# Reading a nanobody interface, one mutation at a time

The starting design is a 116-residue nanobody (VHH), modelled against a bacterial protein annotated as a putative pre-16S rRNA nuclease. Every structure and every change in binding described here is a computer prediction, not a measurement.

Target sequence: MIVLALDPGSRRVGVALSDPGGSFAFPQPPIEVTAGDGHLAAIARLVAERQVERIVVGLPIGLDGREGPAAKSARRFAAAVERATGRPVELFDERFTTTQAHREMIAAGRKRKHRRGAVDSAAAALLLESWLAARQEPHP

Starting nanobody: EVQLVESGGGLVQAGGSLRLFCAASGFPVGFFMMAWLRQAPGKRREWVALILMLGRIRYADSVKDRFTISRDNAKNTVSLQMNSLKPEDTAIYFCARAITYDEWLWGQGTQVTVSS

Computed backbone of the complex, before any changes:
């Protein structure tokens, strides 16, 4: 099962794809956000070209369980993606992506002023790896 | 520019040990799946060890319990400790970064030769 993870930002959508077996996450070049929803069309093309079966979008809920503007924006983005692709979209609670090392890696990547290529999709890849790991756990 | 430079190869006696190093530039190794692959004379390139972004590790069955992959995010390096070496381990060893599940960026490789 090929899974696509999307991390929407103001200028770019971070992109990660799984392997066909659904075991690993691979950061991909991000998709530029455009005023005419061209990024939604680009996502739909990627989904069709890579035979994506499921899409994951991060849901940034605060530790107190409240949804702020970022979470509401993620829900709107997920709905738009579902309409554009016709594929089921899952919102994945980012509180389950739990390591301080994870946040430090993202912050270190963002200090680079020229965020280009697959490095700009590190958050999407980490989201996807976390989602895949949660599915692969045996009985609790 | 993205580069991977392997080092630490050489000639070693069977039963011996060797440590390979991979220096990465142009990207942080902790953001990607990193791997060691090898190619023996006349054979296809084969996967040896993987380390994932979150630190999960996988080994090929042929090297399990003998080889150890590690990553140093501060130095931006990946290493492969190879113990109990056998003549069958003779190969060019490549450090690699996954681009997709079937596409890799790799360096020029470092030769490991295990004599009997």

Residues are numbered sequentially along each chain, not by an antibody scheme. In CDR1, the binder's F31 rests against target M105, I106, V119 and A122, F32 meets target P27, A118 and V119, and M33 lies on target F24 and F26. In CDR2, L50 and L52 touch target F24, while M53 and L54 lean on the helix carrying target L126 and E129. In CDR3, A98 and Y101 meet target F26, and the I99 backbone hydrogen-bonds to target Q28.

Each trial mutates the incumbent, the best design so far, and is compared with it.

## Trial 1: M53H

Q: What happens when histidine replaces M53 in CDR2?

A: Predicted binding is far weaker. M53 lies against target A122, A125 and L126, and its backbone hydrogen-bonds to target E129. The histidine variant cannot be placed reliably. A rigid ring may fit this helix surface less well than a flexible chain.

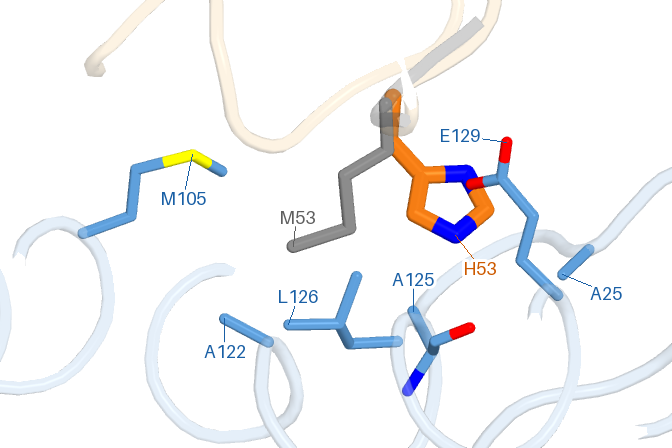
M53H laid onto the earlier design's pose near target A122, A125, L126 and E129, with the old side chain gray, the new one orange and target residues blue. The close-ups each come from a single predicted structure, whose polar contacts are dashed; the text goes by what most predictions agree on, which may be fewer bonds.

## Trial 2: R56E

Q: Does reversing the charge at CDR2 position 56 matter?

A: Predicted affinity is essentially unchanged. R56 only grazes target S23, and glutamate finds no lasting partner, so neither charge appears to contribute much here. Elsewhere, binder P28 reaches target V119 and binder R58 reaches target F24, without net benefit. The incumbent keeps R56.

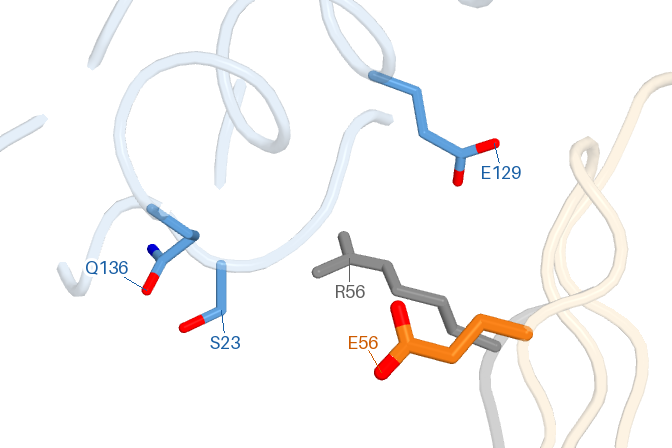
R56E with target S23, E129 and Q136.

## Trial 3: A98M

Q: How does the design fare with methionine for A98 in CDR3?

A: It underperforms in silico. Alanine sits against the ring of target F26, whereas the methionine variant has no dependable binding arrangement. There may be too little room for a long side chain, however hydrophobic.

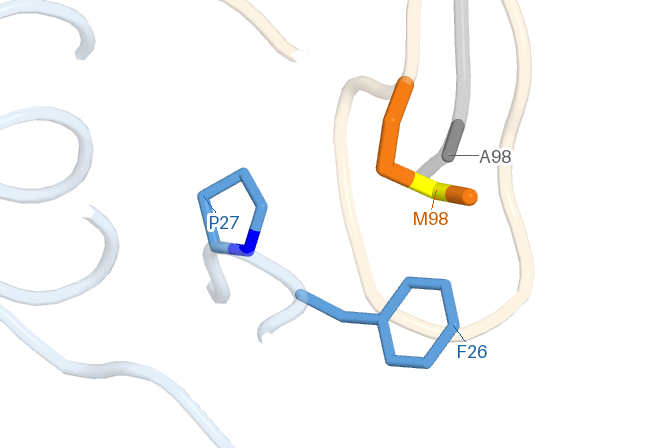
A98M beside target F26 and P27.

## Trial 4: F31R

Q: What follows from putting arginine in place of F31 in CDR1?

A: A large predicted loss. The phenylalanine covers a nonpolar patch formed by target M105, I106, V119 and A122, and with arginine the complex becomes uncertain. Burying a charge there probably costs favorable interactions with water and offers little in return.

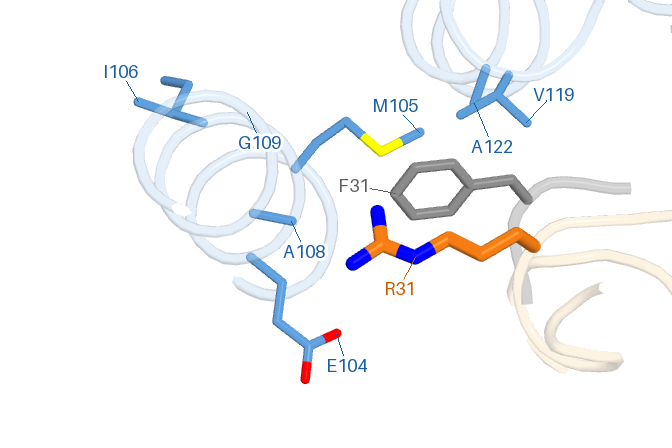
F31R with target M105, I106, V119 and A122.

## Trial 5: M53I

Q: What does branched isoleucine do at position 53?

A: It scores level with the incumbent. I53 keeps contact with target A125 and L126 and the backbone hydrogen bond to target E129, but no longer reaches target A122. A shorter aliphatic chain seems to serve about as well. M53 stays.

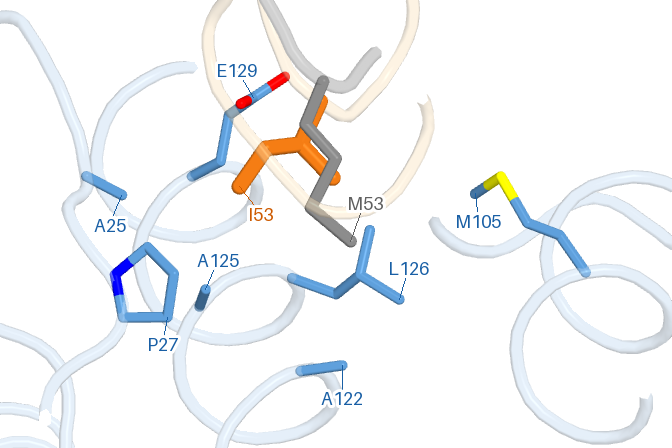
M53I with target A122, A125, L126 and E129.

## Trial 6: G26E

Q: What is the effect of glutamate at the binder's G26, in CDR1?

A: Predicted binding hardly moves. Glycine has no persistent contact, and glutamate merely brushes H114 in a target loop. The position appears too peripheral for this change to matter, and the mutation is dropped.

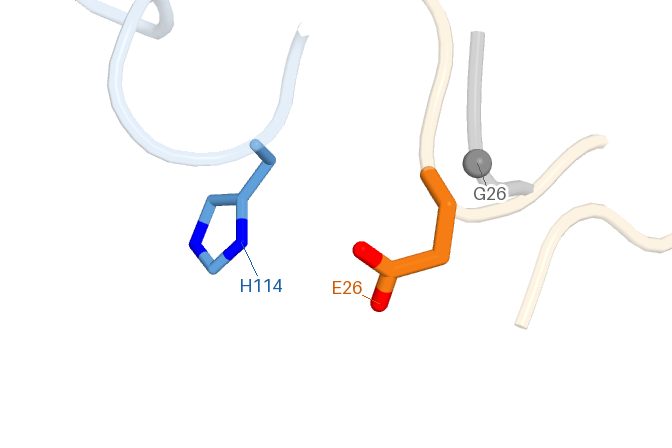
G26E near target H114.

## Trial 7: Y101I

Q: How does isoleucine compare with Y101 in CDR3?

A: Predicted affinity increases. Tyrosine touches target D19, P20 and F26; isoleucine keeps D19 and F26 but trades P20 for F24. A compact nonpolar side chain may nestle better against the target's two phenylalanines. Y101I enters the incumbent.

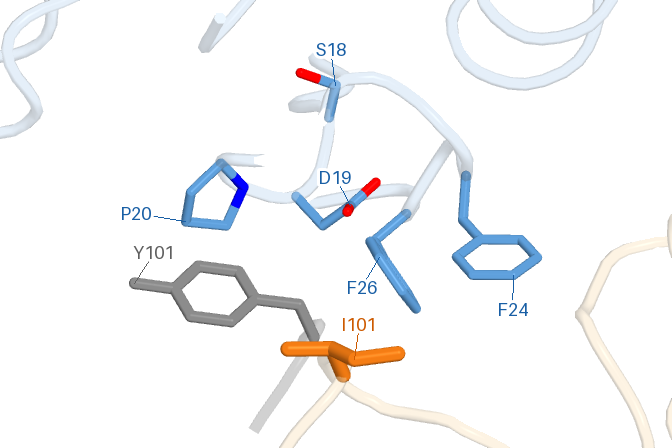
Y101I with target D19, P20, F24 and F26.

## Trial 8: F31W

Q: What if F31 becomes the larger aromatic, tryptophan?

A: The variant scores below the incumbent. W31 still meets target M105, I106, V119 and A122, but lacks the contact that F31 now makes with target G109. Binder I101 also loses target F24. The bigger ring may shift how the nanobody sits, suggesting that shape matters here alongside hydrophobicity.

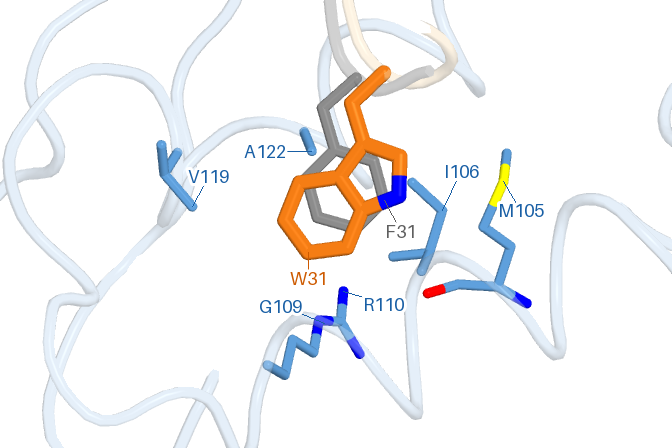
F31W with target M105, I106, G109, V119 and A122.

## Trial 9: A98P

Q: What comes of replacing A98 with proline?

A: A predicted gain. P98 retains target F26 and adds its strand neighbor P27. Further along CDR3, T100 meets target P29, the I101 backbone hydrogen-bonds to target Q28, and D102 forms a salt bridge with target R50. In exchange, binder F32 loses target A118 and V119, and I101 loses target D19.

Proline is compact, unlike methionine, and restricts the backbone, so it may hold the loop in a shape that suits this surface. A98P joins Y101I in the incumbent.

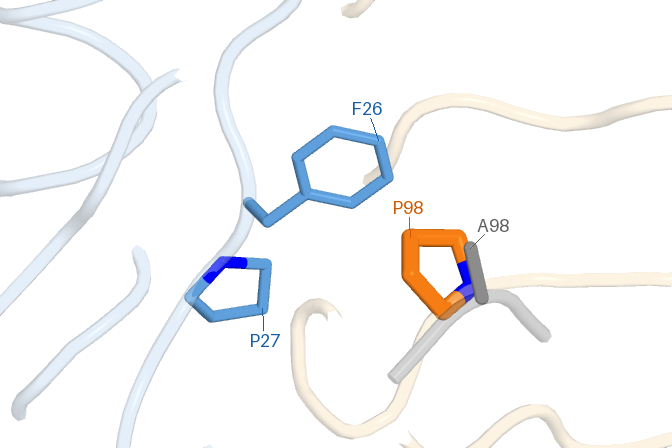
A98P beside target F26 and P27.

## Trial 10: L54N

Q: How does asparagine perform in place of L54 in CDR2?

A: Predicted affinity decreases sharply. Leucine rests on target L126, E129 and S130, with a backbone hydrogen bond to E129. No trustworthy complex emerges for asparagine. Although similar in size, its polar amide is probably a poor substitute for leucine's nonpolar cover over target L126.

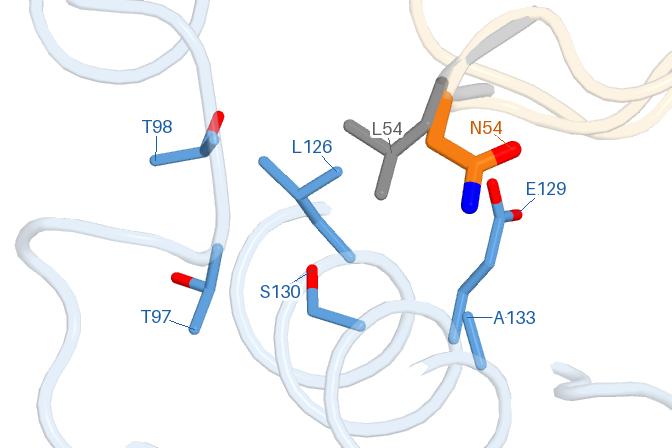
L54N laid onto the earlier design's pose, with target L126, E129 and S130.

## Trial 11: M53K

Q: What happens with lysine at position 53?

A: The variant scores far below the incumbent. M53 now touches target A125 and L126, still bonded through its backbone to target E129, while the lysine variant's placement is unresolved. Lysine is flexible like methionine, so its charge is the likelier problem. A nearby glutamate does not guarantee a useful salt bridge.

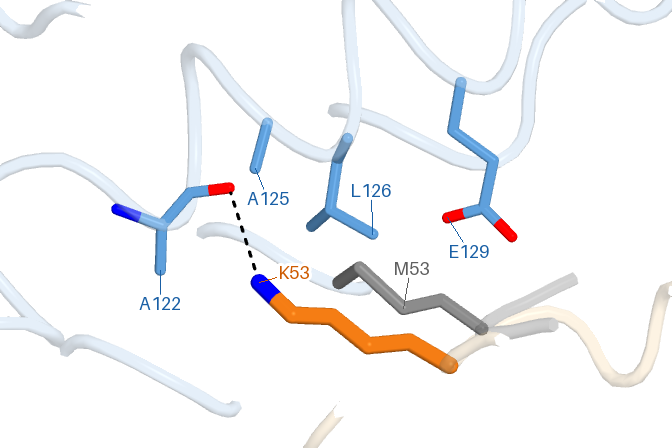
M53K with target A122, A125, L126 and E129.

## Trial 12: M33R

Q: How does the design respond to arginine at M33 in CDR1?

A: It underperforms badly in silico. Methionine lies against target F24 and F26, and the arginine variant yields no convincing arrangement. Arginine can stack on aromatic rings, but this spot may be too enclosed for its bulky, charged tip.

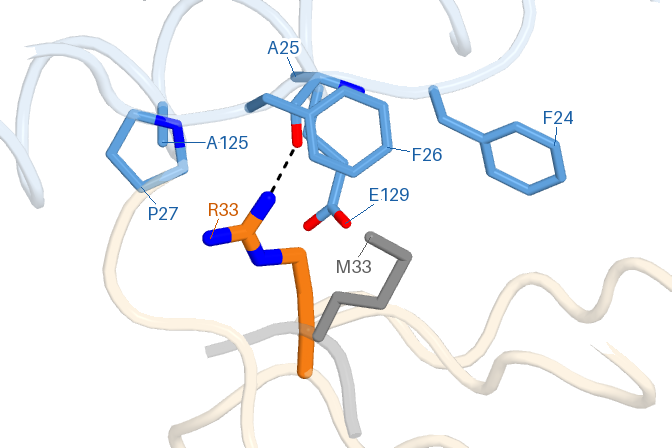
M33R with target F24, F26 and E129.

## Trial 13: L52F

Q: What does phenylalanine do in place of L52 in CDR2?

A: Predicted binding is much weaker. Leucine touches target F24 and E129, whereas the variant's position on the target is uncertain. Both side chains are hydrophobic, which points to size or shape: the ring may crowd the space between those target residues.

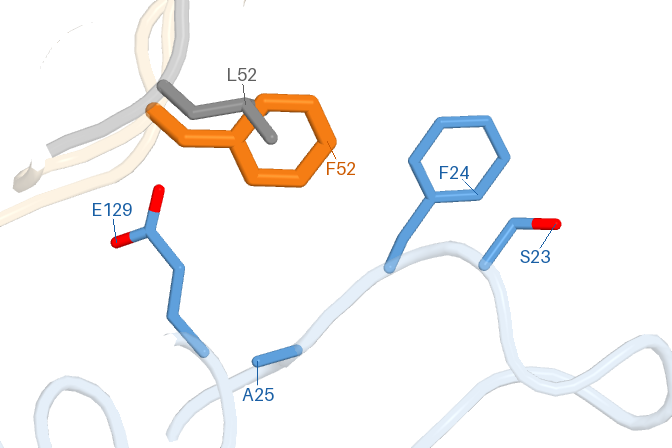
L52F with target F24 and E129.

## Trial 14: I101Y

Q: With P98 in place, what happens if I101 returns to tyrosine?

A: The result is a large predicted loss. Tyrosine resumes its contacts with target D19, P20 and F26, but the backbone hydrogen bond from position 101 to target Q28 disappears. A new contact between binder M53 and target I106 does not compensate. The bulky ring may pull CDR3 out of line; isoleucine is favored with either alanine or proline at 98.

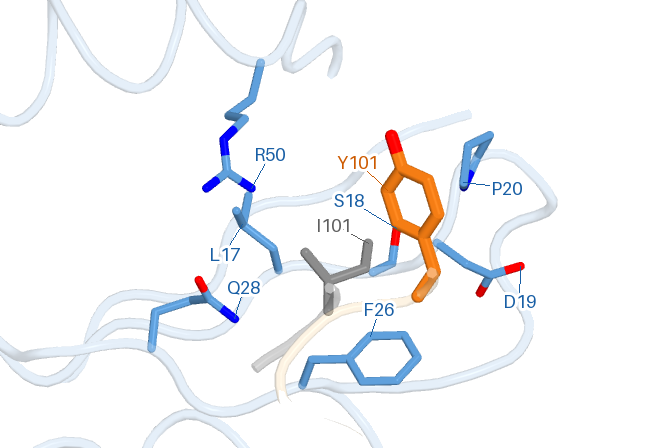
I101Y with target D19, P20, F26 and Q28.

## Trial 15: M53Q

Q: How does glutamine compare with methionine at position 53?

A: It outperforms the incumbent in silico. Q53 gives up contact with target A125, but keeps target L126 and the backbone hydrogen bond to target E129. It also hydrogen-bonds to the target backbone at A122 and L126. Elsewhere, binder V2, P28 and F32 gain contacts with target A118, H114 and V119, respectively.

Glutamine's slender, neutral side chain seems to preserve the fit while adding polar bonds, without histidine's ring or lysine's charge. M53Q is carried forward.

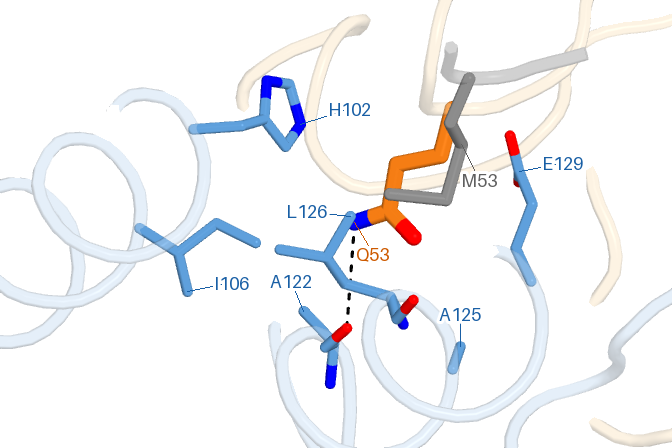
M53Q with target A122, A125, L126 and E129.

## The resulting design

The best design overall combines M53Q, A98P and Y101I. Its predicted binding is far stronger than the starting nanobody's, and its interface is modelled with confidence.

Final nanobody: EVQLVESGGGLVQAGGSLRLFCAASGFPVGFFMMAWLRQAPGKRREWVALILQLGRIRYADSVKDRFTISRDNAKNTVSLQMNSLKPEDTAIYFCARPITIDEWLWGQGTQVTVSS

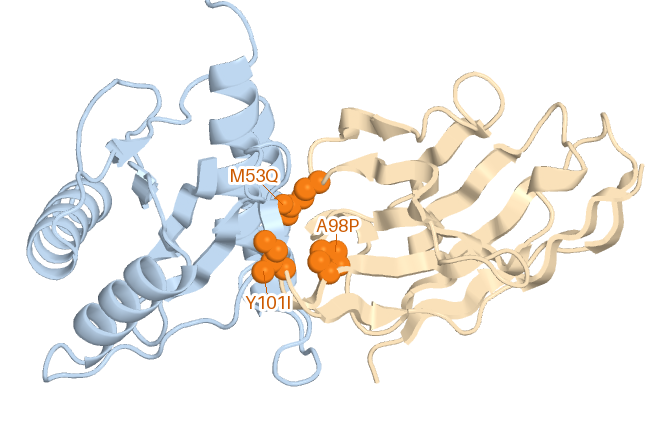
The whole final complex, with the target pale blue, the binder pale orange and the side chains that differ from the start as orange spheres.

## What this target wants from a binder

The predictions favor well-fitted nonpolar side chains on the target's hydrophobic patches. The surface around target M105, I106, V119 and A122 prefers phenylalanine at binder position 31 over tryptophan or arginine. Target F24 and F26 are served by binder M33 and L52, where arginine and phenylalanine, respectively, bring large predicted losses.

Along the target helix from A122 to S130, the predictions favor leucine over asparagine at binder 54, and glutamine at binder 53, where it can bond to the target backbone. Methionine and isoleucine are tolerated at 53, while histidine and lysine are best avoided.

In CDR3, they favor compact residues against target F26: proline at 98 and isoleucine at 101, rather than methionine and tyrosine. Together these accompany a backbone hydrogen bond to target Q28 and a salt bridge from binder D102 to target R50. At the rim, glutamate at binder 26 or 56 makes little predicted difference in the starting design. Within the core, the predictions warn against added bulk and positive charge.